The target is a VOC domain-containing protein, a member of the vicinal oxygen chelate family. Its site is a stretch of β-strands and bordering loops, with a mixture of charged, polar and nonpolar side chains.

Target sequence: MSLFITCPVESVERATAFYTALGWTLNTEMSDHNVSCFAIAPEQYVMLGSREMYASVGGVEELIGGPQTPSKVTVSFNLSSREAVDELVDRAGAAGGRIGDTDDYPFMYQRQFDDPDGYHYSPFWMKADADPTA

The binder is a 75-residue miniprotein with two helices and, between them, a segment containing two strands.

Starting sequence: SELARRLLYKIDALELAIAVGEQYIAEGERQGSPYLVDPKGEVIVSMPEIRRDVAALKRRLAEVEAMYREALRRQ

A model of the two together, with the target as the first chain:
């Protein structure tokens, strides 16, 4: 099964630069001038599309909001270490994202960032060496 | 508002942490011991400790939810 998360953005070019700086892989076969497709992991993609492309697939453009509008969705994913979480979030901040809170719970480490269009991400590390989905 | 936005995201973070902690509690209860262990037999957490930690997170969530409601009233 593949997962695609479609995010309308103000500028596909700006979004492409941000997600490249995160270190995620651009899938050139699924990308064009109206959409960039980035792999977070195997079979897990974020699609950064123009507002026009979003409208063409049935999106309601006036409901998107701006960078200050709270994201309706948080994209959360586990990483292999505290250092991996910190490195990703630090890259997001350096690339022009907004760094959110850091939470160091007894059993997990969690950080947050927004991309330049206001989409919210929460990478985390489970401090126990068990991934119950693996 | 900016405060309301930050509080909303704190709620999201707490809810995820509670869900992960409860998943660990459920797995430890299936194992039937005072410790949750991984497949290699290494101790991940003690069951009393993680139950206490999740309860504390639930109390914090209630506090932040109240702060969020108050922030919305002031808009």
């Amino acid at each position: 099964m593949s997962l695609f998360i479609t995010c309308p953005v103000e500028s596909v070019e700006r979004a492409t630069a941000f997600y490249t700086a995160l270190g995620w892989t651009l899938n050139t076969e699924m990308s064009d001038h109206n959409v960039s497709c980035f792999a977070i992991a195997p079979e897990q993609y974020v699609m950064l599309g123009s507002r026009e492309m979003y409208a063409s697939v049935g999106g309601v453009e006036e409901l998107i909001g701006g960078p200050q509008t709270p994201s309706k969705v948080t994209v959360s994913f586990n990483l292999s270490s505290r250092e991996a979480v910190d490195e990703l979030v630090d890259r997001a901040g350096a690339a022009g994202g907004r760094i959110g809170d850091t939470d160091d719970y007894p059993f997990m480490y969690q950080r947050q960032f927004d991309d330049p269009d206001g989409y919210h991400y929460s990478p985390f590390w489970m401090k126990a060496d068990a991934d119950p989905t693996a | 508002s900016e405060l309301a936005r930050r509080l909303l995201y704190k709620i999201d973070a707490l809810e995820l942490a509670i869900a992960v902690g409860e998943q660990y509690i459920a797995e430890g209860e299936r194992q039937g011991s005072p410790y949750l262990v991984d497949p290699k037999g290494e101790v991940i957490v003690s069951m009393p400790e993680i139950r206490r930690d999740v309860a504390a997170l639930k109390r914090r969530l209630a506090e932040v939810e109240a702060m969020y409601r108050e922030a919305l009233r002031r808009q």

All structures and effects on binding described here are computed predictions, and none has been measured in a laboratory.

## Trial 1: R5M and K10W

R5M and K10W, both in the first helix, are together predicted to weaken binding greatly. In the starting design, binder Arg5 lies against target Pro70 and forms a salt bridge with Asp114, while binder Lys10 pairs with the target's Asp101 and Asp103. The variant cannot be placed reliably on the target, so its contacts are unknown. Plausibly, two largely nonpolar side chains, one very bulky, suit these carboxylates poorly, but their effects cannot be separated. The starting design remains the running best.

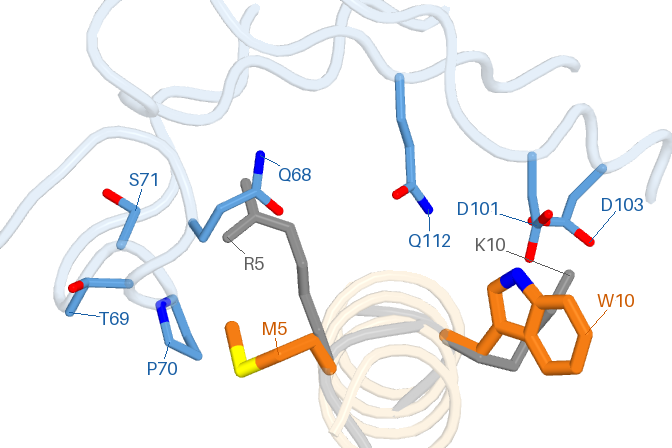
R5M and K10W are overlaid on the earlier design's pose, with old side chains gray, new ones orange and target residues, including Pro70, Asp101 and Asp103, blue. Here and below, any dashes link polar atoms that lie close in one sampled model; some don't hold up in repeat predictions, and the text doesn't count them.

## Trial 2: V20I and Y24F

Predicted binding is about the same with V20I and Y24F, further along the first helix. Binder Ile20 keeps valine's contacts with target Phe107 and Met108 but exchanges Met126 for Phe124. Binder Phe24 covers target Phe107, Met126 and Ala128 as tyrosine does, and adds Ala130. These conservative changes seem to rearrange the nonpolar contact without improving it, and neither is kept.

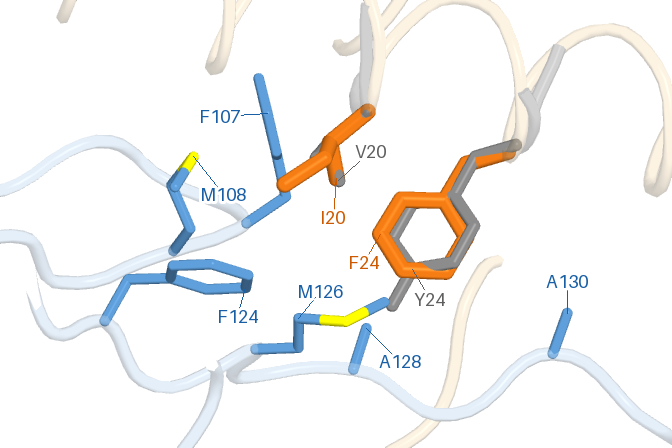
V20I and Y24F are shown with target Phe107, Met108, Phe124, Met126 and Ala128.

## Trial 3: D53M and L57P

In the second helix, D53M and L57P bring a predicted loss. Binder Met53 retains aspartate's contact with target Pro106 and also reaches Phe107. However, binder Pro57 only grazes the target's Tyr105 and Phe107, against which leucine rests. Proline also lacks the amide hydrogen needed for helical hydrogen bonding, making it the likelier cause, though it is not tested alone. Both changes are dropped.

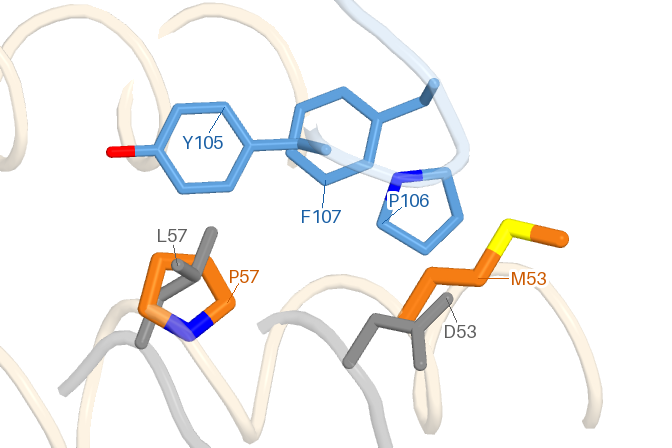
D53M and L57P appear beside target Tyr105, Pro106 and Phe107.

## Trial 4: L8K and L14V

The first-helix pair L8K and L14V is predicted to strengthen binding. Where binder Leu8 hardly meets target Pro70, lysine donates a hydrogen bond to the backbone of target Ser71. The shorter binder Val14 gives up most of leucine's contact with target Tyr105. The new bond to the loop is the more natural explanation, although the gain belongs to the pair. Both changes enter the running best.

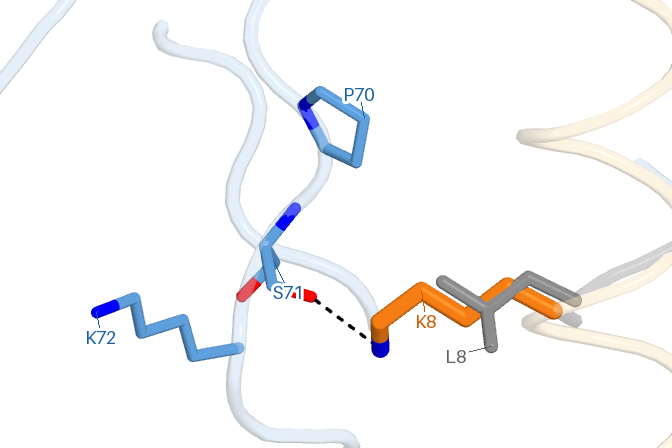
L8K is shown with target Pro70, Ser71 and Lys72.

## Trial 5: Y24L

Y24L leaves predicted binding essentially unchanged. In the running best, binder Tyr24 rests against target Phe107; leucine does so too and adds Met126. Elsewhere, binder Leu36 meets target Ala128, and binder Val37 forms a backbone hydrogen bond with target Asp129. An aromatic ring appears unnecessary here, but the added contacts bring no evident benefit, and Tyr24 stays.

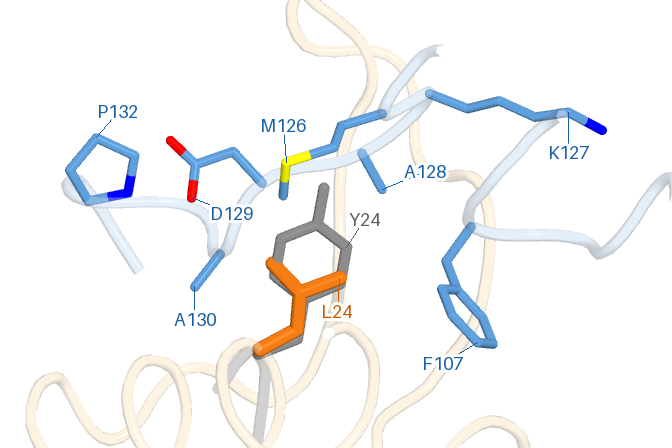
Y24L appears among target Phe107, Met126, Ala128 and Asp129.

## Trial 6: Y24F

Y24F, now on its own, gives neither a predicted gain nor a loss. Binder Phe24 holds the contact with target Phe107 and extends to Met126 and Ala128. Since only the hydroxyl is removed, that group probably contributes little in this design. The change is not kept.

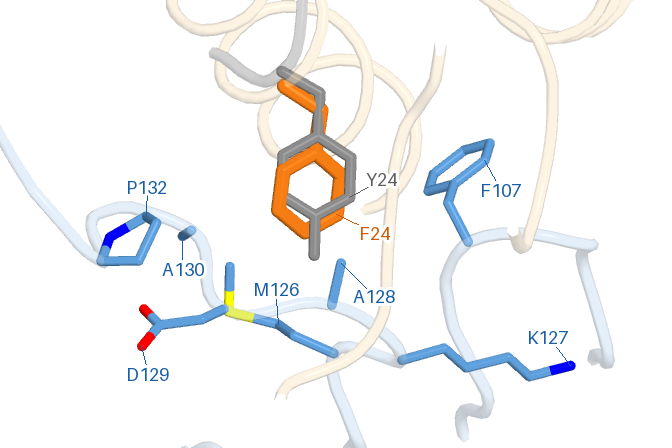
Y24F is drawn with target Phe107, Met126 and Ala128.

## Trial 7: Y24I and V54I

With Y24I and V54I, predicted binding stays level. Binder Ile24, like leucine, touches target Met126 as well as Phe107, suggesting that this patch accepts several hydrophobic shapes. Binder position 54, in the second helix, makes no lasting contact with the target as either residue. The running best stands.

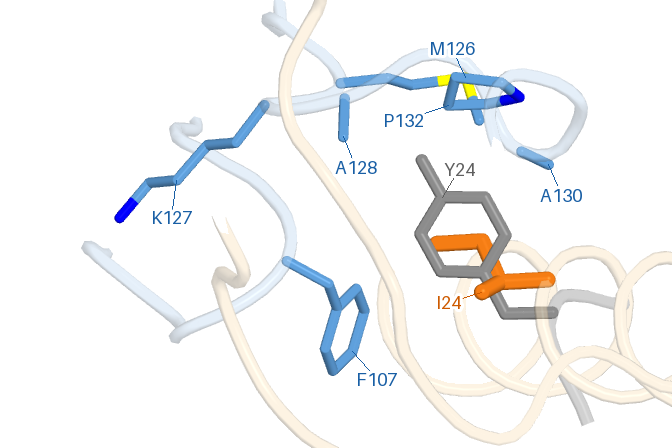
Y24I is shown near target Phe107 and Met126.

## Trial 8: K10G and Q23V

K10G and Q23V make no appreciable difference to predicted binding. Glycine removes the salt bridges from binder Lys10 to target Asp101 and Asp103, and valine loses the contact between binder Gln23 and target Pro132. The bridges may be worth little once the cost of desolvating their charges is paid, or new binder hydrogen bonds to the backbone of target Ala128 and Asp129 may compensate. Losing those bridges alone is therefore unlikely to explain the first trial. Neither change is retained.

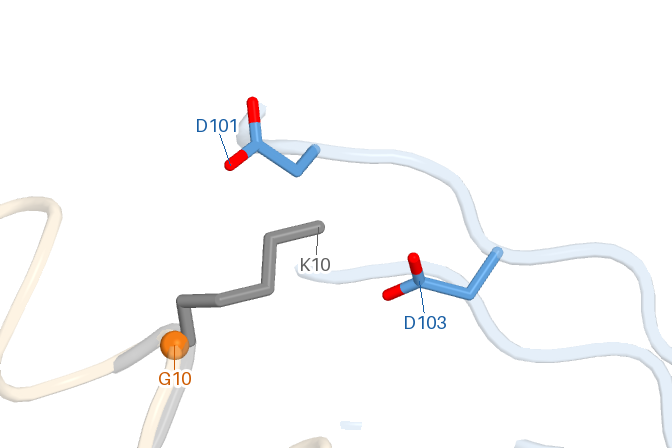
K10G appears opposite target Asp101 and Asp103.

## Trial 9: E2R and Y24I

The combination of E2R and Y24I is predicted to be neutral. Binder Glu2 forms a salt bridge with target Arg98, whereas arginine finds no stable partner. Binder Ile24 again meets target Phe107 and Met126. Tolerance of a charge reversal suggests that this ion pair, at the tip of the helix, matters little. Both changes are set aside.

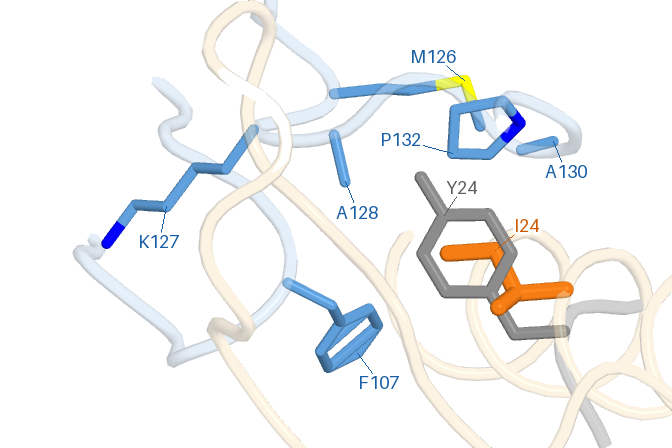
Y24I is drawn beside target Phe107, Met126 and Ala128.

## Trial 10: K8D

K8D is predicted to weaken binding. The hydrogen bond from binder Lys8 to the backbone of target Ser71 disappears, and aspartate makes no persistent contact in its place. Short and negatively charged, it cannot donate to a backbone carbonyl as lysine can. This single change supports the value of a long, positively charged donor here, and Lys8 stays.

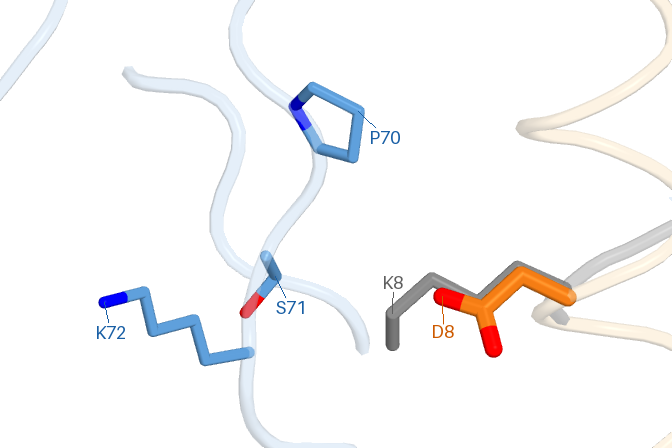
K8D is shown by target Pro70, Ser71 and Lys72.

## Trial 11: A13N

Predicted binding holds steady with A13N, in the middle of the first helix. Binder Ala13 only brushes target Asp103, Gln110 and Gln112. Asparagine fits against both glutamines and forms a hydrogen bond with target Ser122. Stripping water from the amide may cost about as much as these contacts return. Alanine is retained.

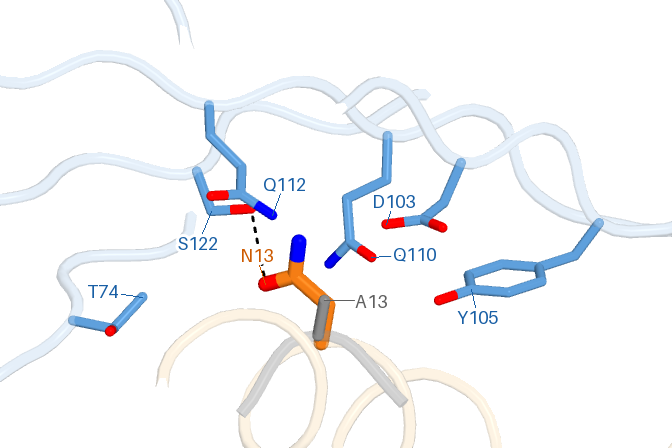
A13N appears with target Gln110, Gln112 and Ser122.

## Trial 12: E2N and Y35G

E2N and Y35G leave predicted binding much as it is. Binder Asn2 loses glutamate's salt bridge to target Arg98, again suggesting that the pairing is dispensable. Binder position 35, in the first strand, has no consistent contact with the target before or after. Neither change is carried forward.

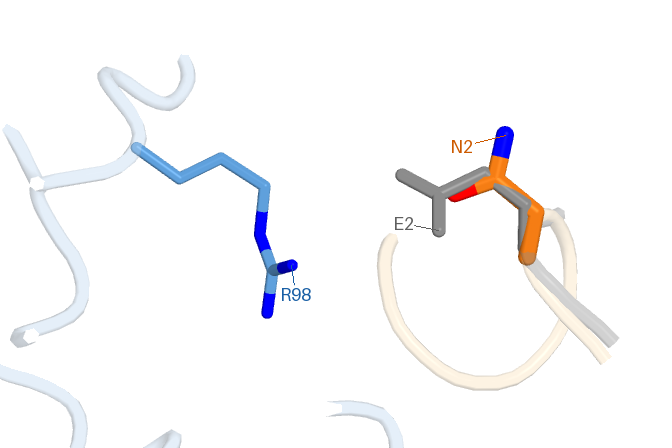
E2N is shown with target Arg98.

## Trial 13: R5Y and L16H

R5Y with L16H produces a predicted loss. Binder Arg5, despite the nearby positive charge of target Arg98, forms a salt bridge with target Asp114 and a hydrogen bond to the Gln68 backbone. Tyrosine keeps the contact with target Pro70 and leans on Arg98, but loses the Gln68 bond and offers Asp114 only a hydrogen bond from an uncharged donor. Binder His16 touches target Met108 and Phe124 as leucine does, but brings a polar ring to a nonpolar surface. Either change could be responsible, and both are dropped.

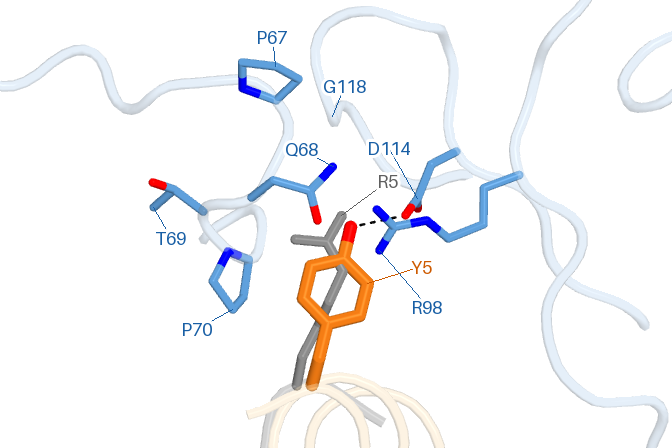
R5Y appears among target Gln68, Pro70, Arg98 and Asp114.

## Trial 14: V45M

V45M, in the second strand, is predicted to strengthen binding. Binder Val45 scarcely reaches target Phe107, while the longer, flexible methionine lies against both Pro106 and Phe107. Binder Tyr24 and Leu36 also gain contacts with target Ala128, although binder Leu57 loses target Phe107. Better coverage of this hydrophobic loop probably accounts for the gain, and Met45 joins the running best.

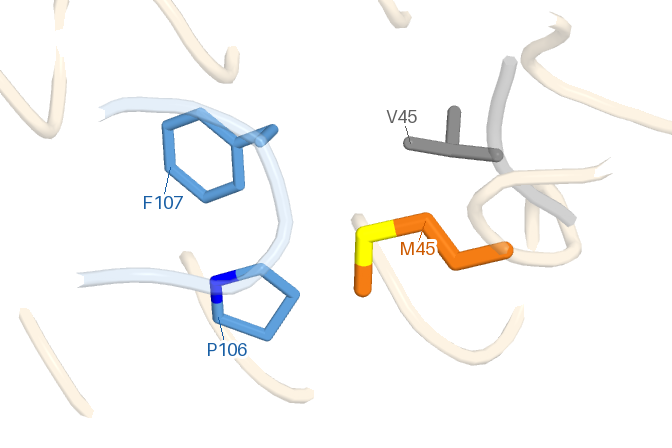
V45M is drawn with target Pro106 and Phe107.

## Trial 15: K10Y and G21V

K10Y and G21V cause a large predicted loss. Beforehand, binder Lys10 pairs with target Asp101 and Asp103, and binder Gly21 lies just within reach of target Phe107; afterwards, no dependable bound arrangement emerges. Glycine is tolerated at position 10 while both aromatic replacements accompany large losses, so bulk may matter more than lost charge. Valine at position 21 could also crowd the interface or the binder's own fold. Neither change is kept.

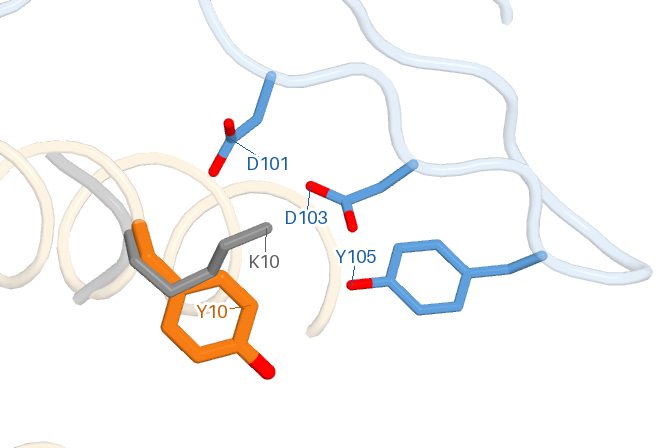
K10Y is overlaid on the earlier design's pose beside target Asp101, Asp103 and Tyr105.

## Trial 16: E2G and I50L

Together, E2G and I50L yield a predicted gain. Binder Ile50, in the second helix, makes no regular contact with the target, whereas leucine settles against target Phe107, and binder Leu57 regains that ring too. Binder Glu2 by now only skims target Arg98, and glycine has no lasting contact; a salt bridge from binder Arg6 to target Asp101 is also lost. Given the neutral trials involving position 2, improved packing around Phe107 is the likelier cause, though I50L is not isolated. Both changes are kept.

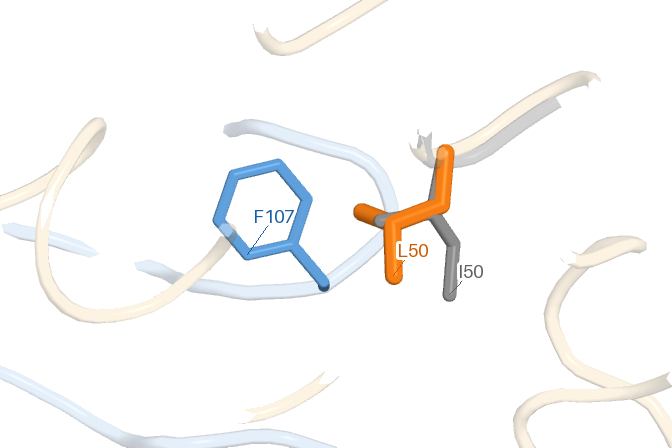
I50L is shown next to target Phe107.

## What the target wants

The best design overall carries E2G, L8K, L14V, V45M and I50L, and is predicted to bind far better than the start.

Final sequence: SGLARRLKYKIDAVELAIAVGEQYIAEGERQGSPYLVDPKGEVIMSMPELRRDVAALKRRLAEVEAMYREALRRQ

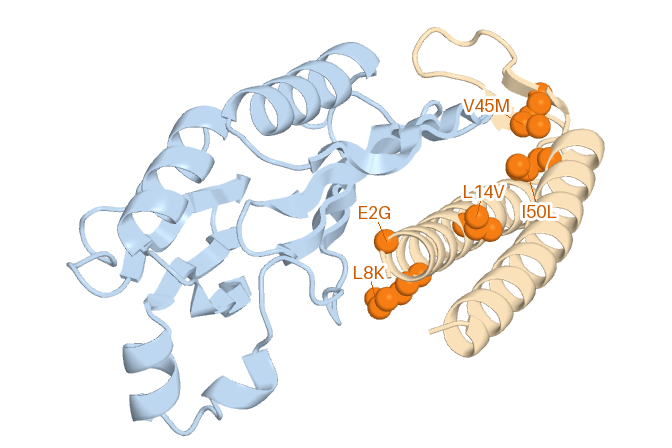
The whole final complex is shown with the target pale blue, the binder pale orange and the side chains that differ from the start as orange spheres.

The predictions favor a binder that serves two regions. In the polar one, they favor long, positively charged donors: binder Lys8 for the backbone of target Ser71, and probably binder Arg5 for target Asp114 and Gln68. Binder Tyr9 and Asp12 also form hydrogen bonds there, to target Ser71 and Thr74 respectively, but are never varied.

In the nonpolar region, they favor hydrophobic side chains with the reach and shape to surround target Phe107 and its neighbors: binder Met45, Leu50 and Leu57, alongside Leu16, Ala17 and Val20. Binder position 24 accepts aromatic or aliphatic residues, while the salt bridges at positions 2 and 10 appear dispensable.

The predictions disfavor aspartate at binder position 8. With less certainty, since the evidence comes from paired changes, they also disfavor an uncharged residue at 5, an aromatic ring at 10, a polar residue at 16, added bulk at 21 and proline at 57.